A nanobody against UPF0342 protein DFQ01_14211

A helical tyrosine is the landmark of this site, among phenylalanines, methionines and glutamates. The target is UPF0342 protein DFQ01_14211 from Paenibacillus, possibly a single domain of it, and the binder is a nanobody. All structures and mutation effects here are computed predictions, not measurements.

Target sequence: MNVYDKAYELAKSLRESAEAQALQAAKRSVDGDPDAKRSLEGFMERQHMLQHQMMSGEEPSPGELEQMNKLYELLTLNPLISQYFEAERRFAVLFEDVNRILGEGLKSLLD

Starting nanobody: DVQLVESGGGLVQPGGSLRLSCAASESISAFAPMAWYRQGPGEQRELVAVIMGLTFMLYADSVKGRFTISRDNAKNMVYLLMSNLRPEDTAVYYCNRGPKSPWGQGTQVTVSS

Numbering runs sequentially along each chain, not by an antibody scheme. Mutations are always in the binder, and the residues they contact belong to the target. Each variant is built on the current lead, initially the starting nanobody.

1. F31L + A32S + L58W + P99A. In CDR1, F31 sits against target F43, M44, Y84, F85 and E88, and A32 against Y72. L58 in CDR2 touches target M54, and P99 in CDR3 touches P62. The variant is predicted to win on binding and becomes the current lead. L31 keeps M44, F85 and E88, S32 adds a hydrogen bond to N69, and W58 extends to E59, while A99 makes little contact. The new hydroxyl and broader ring may both help.

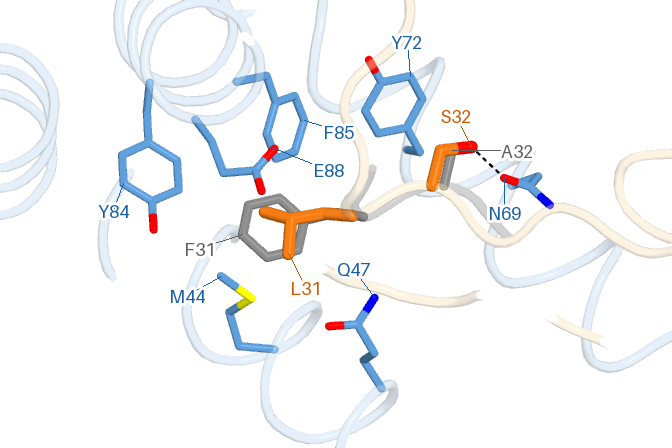
F31L and A32S near target M44, N69, Y72 and F85, with old side chains gray, new ones orange and target residues blue. In every panel, a dashed line is a polar contact in that particular model; only those that persist from model to model count as bonds in the text.

2. L31A + S32N + R97L + K100V. L31 and S32 hold the contacts just described, R97 in CDR3 forms a salt bridge with target E73, and K100 grazes E66. Predicted binding is far weaker than the current lead's. The model cannot place the variant reliably, so any explanation is tentative, but both nonpolar bulk at 31 and the charge at 97 are gone.

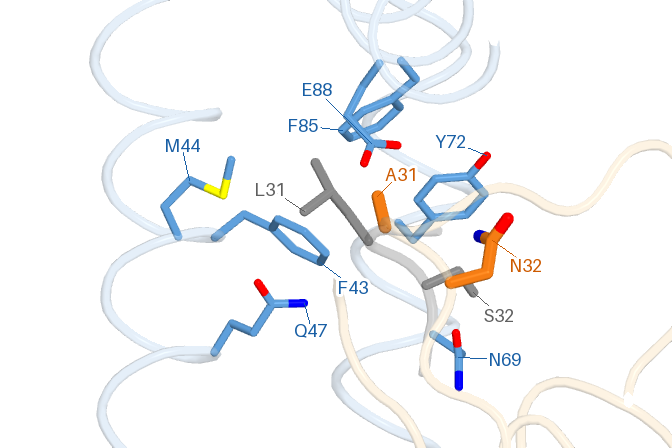
L31A and S32N, laid onto the earlier pose, near target M44, N69, Y72 and F85.

3. S29W + P33K + V50E. S29 hydrogen-bonds to target Y72 and E88, P33 rests on L65 and M68, and V50 in CDR2 rests on M54 and L65. Predicted binding falls sharply. No dependable pose emerges, though putting charges against leucine and methionine is plausibly costly.

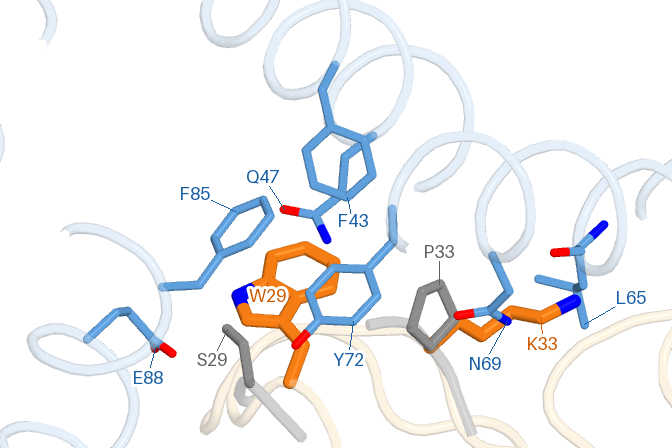
S29W and P33K, laid onto the earlier pose, near target L65, N69, Y72 and E88.

4. S27E + I28V + G53Y + W58V. S27 touches target R89, I28 touches Y72, G53 skims Q47, and W58 covers M54 and E59. Relative to the current lead, modelled binding deteriorates greatly. The placement is uncertain, so crowding at 53 and lost coverage at 58 are only guesses.

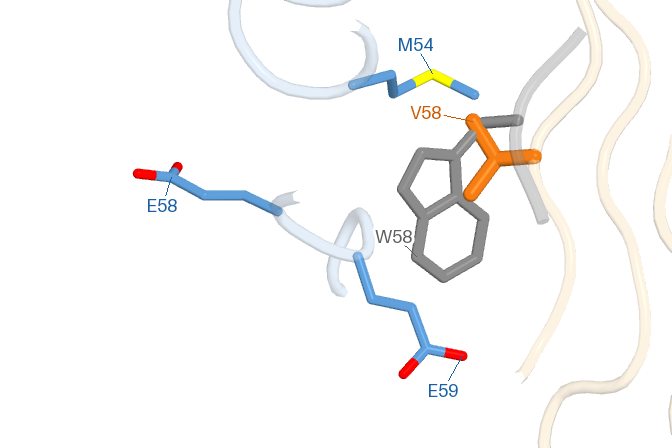
W58V beside target M54, E58 and E59.

5. S32G + L54F + R97A + G98S. S32 bonds to target N69, L54 in CDR2 lies on F91, A92 and F95, R97 pairs with E73, and G98 grazes E66. The prediction is much weakened binding. F54 trades F95 for E88, and although S98 reaches N69, G32 and A97 scarcely do. Losing the hydrogen bonds from 32 and 97, along with the salt bridge, probably matters.

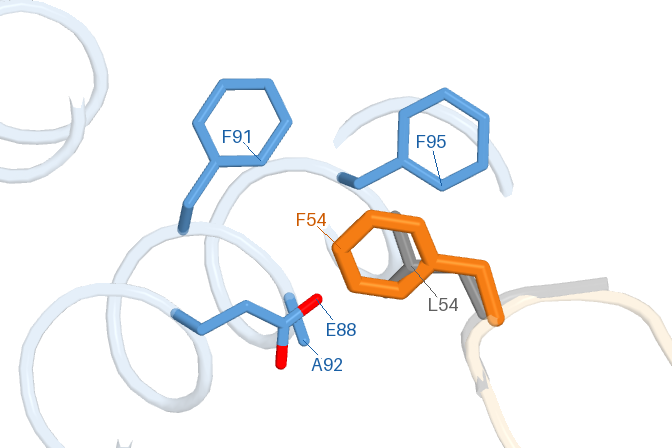
L54F among target E88, F91, A92 and F95.

6. L31F + L54Y. L31 contacts target M44, F85 and E88, and L54 lies on the F91, A92 and F95 patch. Against the current lead, this pair likely loses on binding. F31 adds F43 and Y84, while Y54 hydrogen-bonds to E88 but leaves both phenylalanines. Like F54, it abandons F95, suggesting that leucine fits this patch better than a ring.

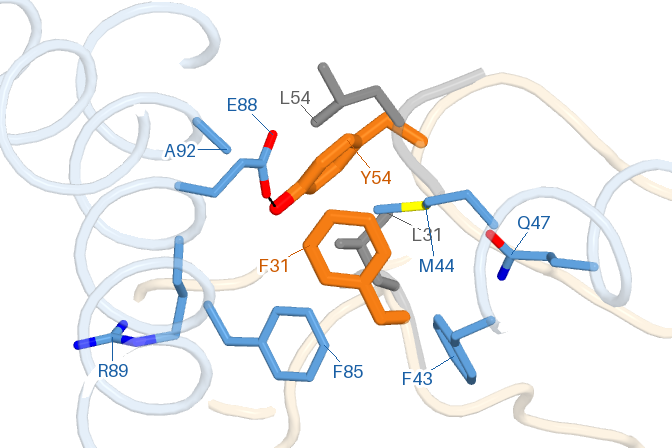
L31F and L54Y near target F43, F85, E88 and A92.

7. F56T + K100G. F56 in CDR2 leans on target Q51, M54 and M55, while K100 only brushes E66. Binding is predicted to be stronger, and this variant becomes the current lead. T56 gives up M55 but hydrogen-bonds to Q51, G100 makes a backbone hydrogen bond to E66, and W58 now bonds to the backbone of target G57. Smaller side chains may let these polar groups meet.

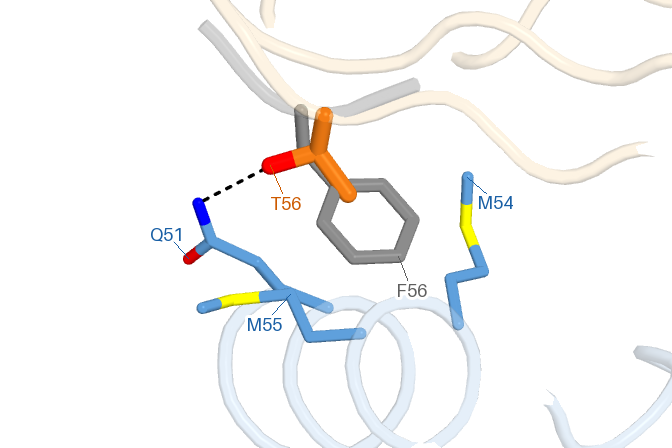
F56T beside target Q51, M54 and M55.

8. S27D + L31V + V50A + G53A. S27 touches target R89, L31 sits against F43, M44, F85 and E88, V50 rests on M54 and L65, and G53 skims Q47. Computed binding drops steeply. D27 hardly meets R89 despite its opposite charge, V31 loses M44, A50 loses L65, and A53 just grazes Q51. The shorter side chains at 31 and 50 probably underfill their nonpolar sites.

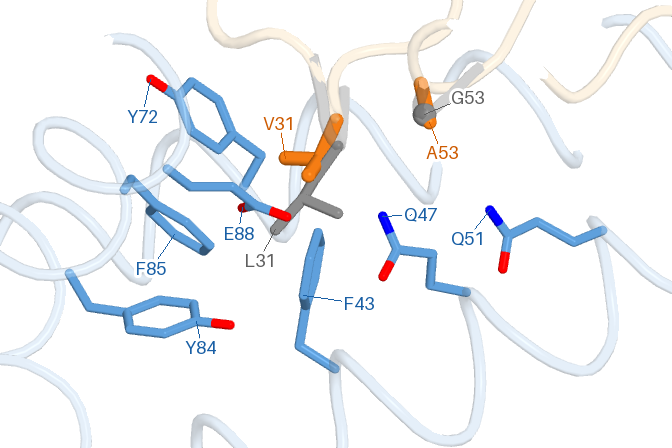
L31V and G53A near target F43, Q47, Q51 and F85.

9. L31I + S32F + R97F. L31 reaches target M44, S32 and R97 both hydrogen-bond to N69, and R97 pairs with E73. Predicted binding declines. I31 loses M44, while F32 spreads across F43, M68, Y72 and F85. F97 keeps a backbone bond to N69 but cannot form the salt bridge. The added aromatic contact apparently does not repay the losses.

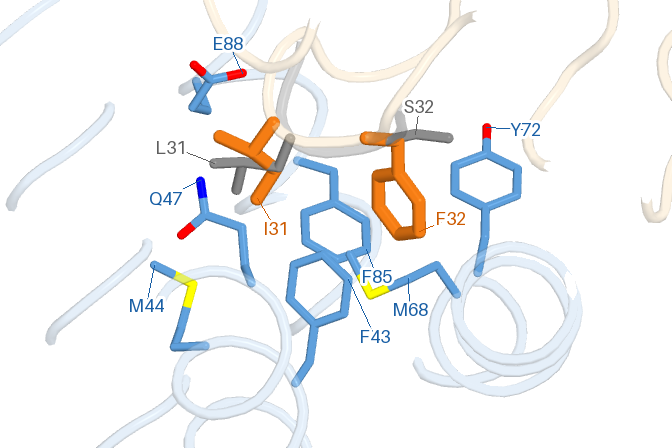
L31I and S32F near target F43, M68, Y72 and F85.

10. P33V + W58L + A99P. P33 lies on target L65, M68 and N69, W58 covers M54 and the loop from G57 to P60, and A99 touches P62. The model rates binding as greatly weakened and finds no convincing arrangement. Leucine lacks tryptophan's broad face and hydrogen-bonding NH, which may contribute.

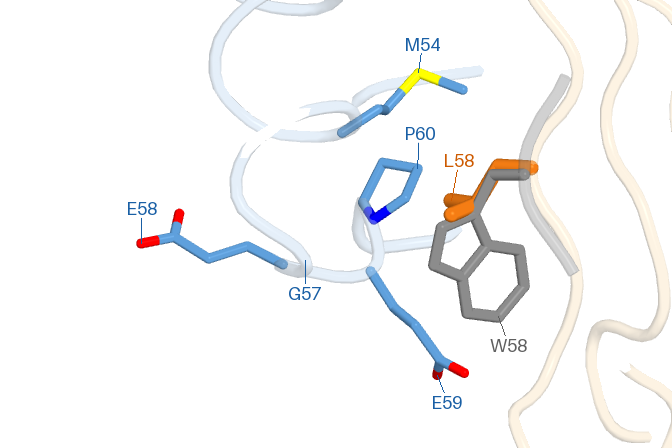
W58L beside target M54 and the G57 to P60 loop.

11. L31N + L54A + A99P. L31 and L54 occupy their phenylalanine-rich patches on the target, and A99 touches P62. The variant is expected to lose to the current lead. N31 hydrogen-bonds to Q47 and E88 but leaves F43, M44 and F85, A54 has no lasting contact, and P99 only grazes E66. New polar bonds seem a poor exchange for nonpolar packing here.

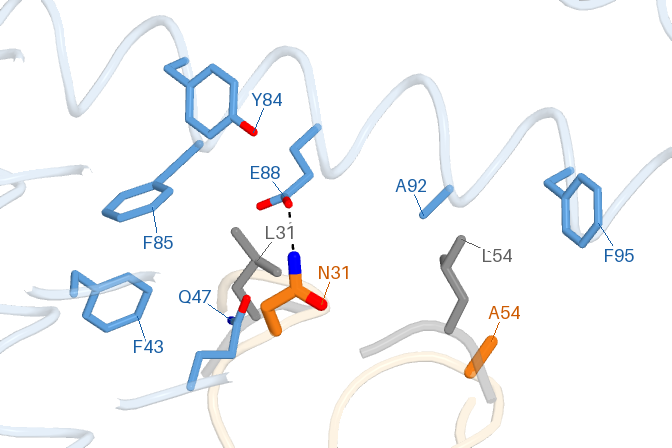
L31N and L54A near target Q47, F85, E88 and F95.

12. V50I + G53R. V50 rests on target M54 and L65, and G53 skims Q47. Modelled binding is weaker than the current lead's. I50 adds P60 and R53 hydrogen-bonds to Q47, yet binder P33 and R97 each lose an interaction with N69. The extra bulk may shift the binder, though these contacts do not settle the cause.

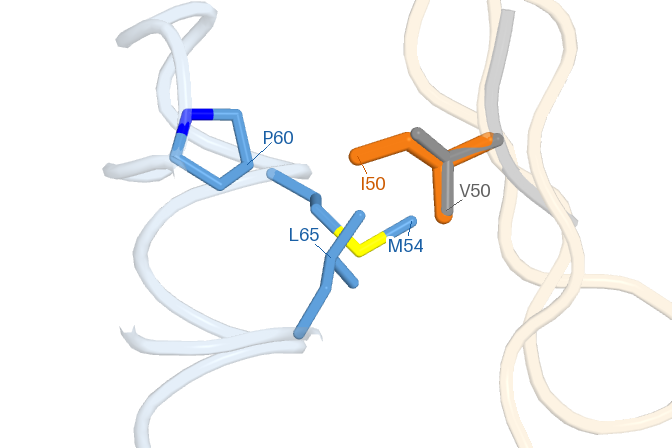
V50I beside target M54, P60 and L65.

13. S29N + P33L. S29 hydrogen-bonds to target Y72 and E88, and P33 lies on L65, M68 and N69. Predicted binding goes down. L33 keeps proline's contacts, whereas N29 swaps serine's bonds for one to the F85 backbone. Binder I28 and A30 also lose their hold on Y72 and E88, so CDR1 may sit less snugly.

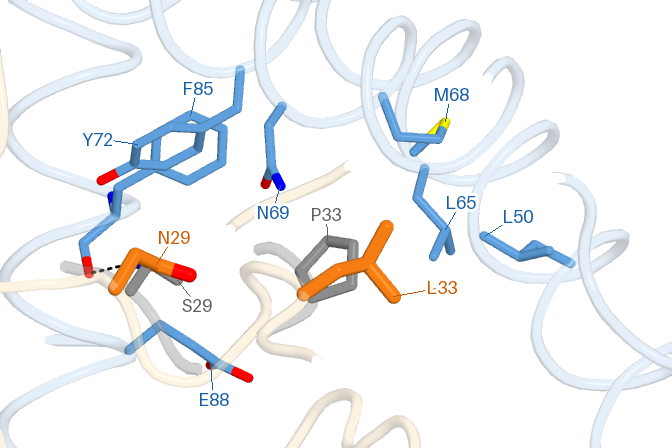
P33L and S29N near target L65, N69, Y72 and F85.

14. I28Q + S29L + A30Y + G100Y. I28 and S29 contact target Y72, S29 and A30 bond to E88, and G100 bonds to E66. Computed binding worsens. Y30 lies along E88, R89 and A92, and Y100 along E66, N69 and K70, but Q28 scarcely reaches Y72 and L29 disengages. Losing CDR1's hydrogen bonds probably outweighs what the tyrosines add.

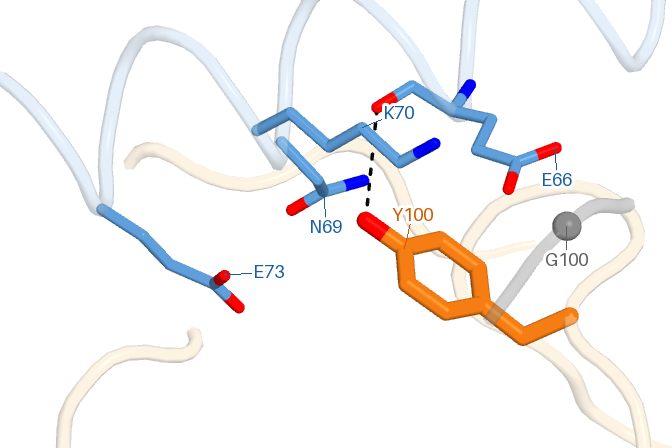
G100Y beside target E66, N69, K70 and E73.

15. S27K + I28W + G53S + L54K. S27 touches target R89, I28 touches Y72, G53 skims Q47, and L54 lies on F91, A92 and F95. The prediction is far weaker binding. K27 brings a like charge near R89, W28 and S53 contribute little contact, and K54 leaves the nonpolar patch for E96. Repulsion and lost packing are both plausible causes.

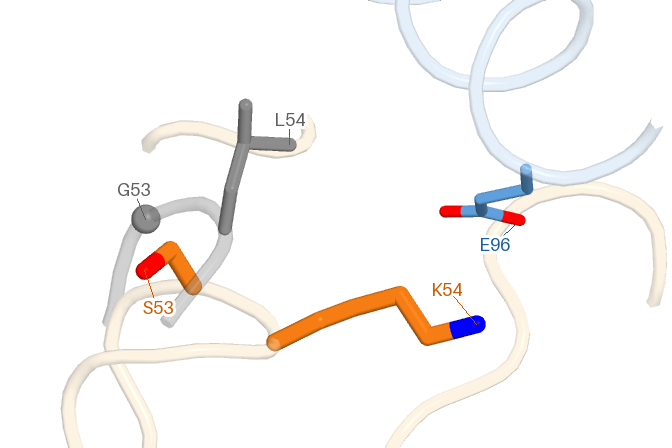
L54K and G53S with target E96, the old binder laid onto the new pose.

16. L31F + R97F. L31 sits against target F43, M44, F85 and E88, and R97 engages N69 and E73. This pair is predicted to lose heavily. F31 adds Q47 and Y84, but F97 forfeits the salt bridge, and binder S32 loses N69 and Y72. The larger ring at 31 may displace its neighbor, and phenylalanine cannot reproduce arginine's polar interactions.

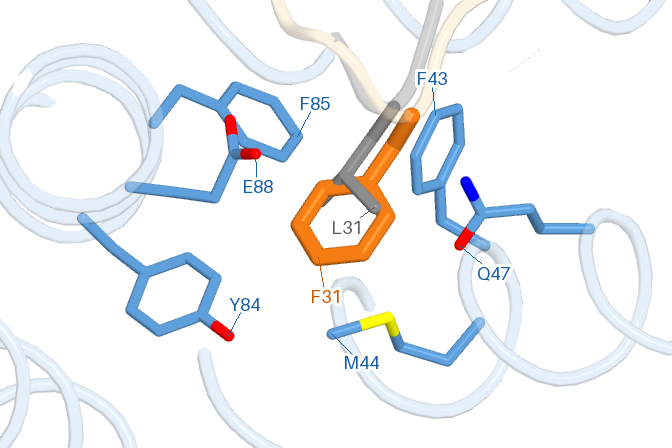
L31F among target F43, M44, Y84 and F85.

17. L31G + G98A. L31 fills its patch around target F43, M44 and F85, while G98 lightly touches P62, L65 and E66. Expected binding is weaker than the current lead's. G31 makes only a backbone bond to Q47, and A98 meets E66 as binder G100 loses its bond there. The emptied patch is a likely cost.

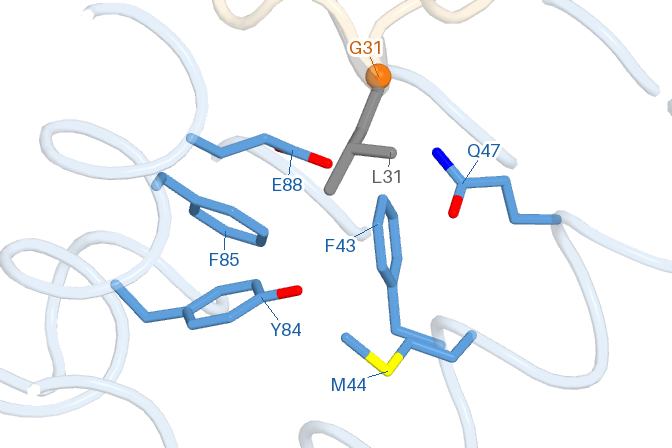
L31G among target F43, M44, Q47 and F85.

18. I51V + M52T + A99F. In CDR2, I51 has no persistent contact and M52 lies against target Q47, L50, Q51 and M54, while A99 touches P62. Predicted binding rises, making this the current lead. V51 grazes M54, T52 hydrogen-bonds to Q47 and keeps M54, and binder P33 now reaches target L50. F99 lies across N69, K70 and E73, although G100 loses its bond to E66. The new hydroxyl and ring may each contribute.

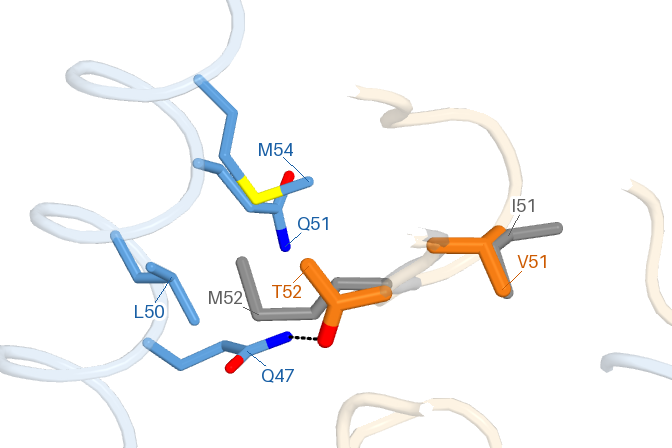
M52T and I51V beside target Q47, L50, Q51 and M54.

The last variant is the best overall, with far stronger predicted binding than the start and a confidently modelled interface. It carries F31L + A32S + I51V + M52T + F56T + L58W + P99F + K100G.

Final nanobody: DVQLVESGGGLVQPGGSLRLSCAASESISALSPMAWYRQGPGEQRELVAVVTGLTTMWYADSVKGRFTISRDNAKNMVYLLMSNLRPEDTAVYYCNRGFGSPWGQGTQVTVSS

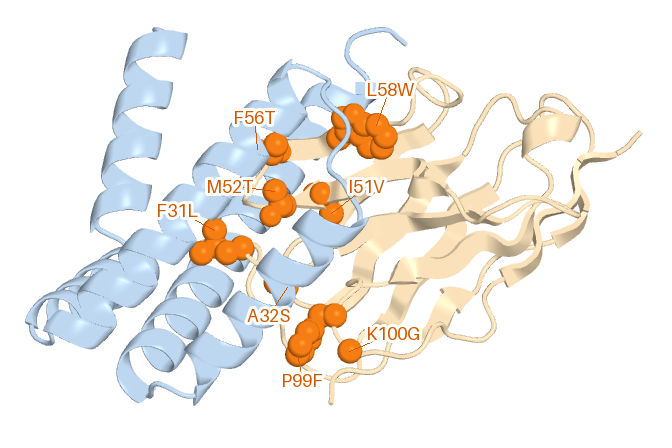
The final complex, with the target pale blue, the binder pale orange and side chains that differ from the start as orange spheres.

Every variant combines mutations, so preferences at single positions remain inferences. The predictions favor moderately sized nonpolar side chains on the target's hydrophobic patches: binder L31 against F43, M44 and F85, L54 against F91, A92 and F95, and P33 and V50 around L65. They favor broad rings at binder 58, where tryptophan covers the G57 to P60 loop, and at 99, where phenylalanine lies over N69, K70 and E73.

Among polar contacts, the predictions favor small hydroxyl residues: binder S29 beside target Y72, S32 bonding to N69, T52 to Q47 and T56 to Q51. Binder R97 supplies the positive charge for target E73, and every variant replacing it fares worse, as does every variant replacing G53.

They disfavor charges on the nonpolar patches, a positive charge near target R89, rings or very small residues at binder 31 and 54, and added bulk that costs the hydrogen bonds to target N69 and Y72.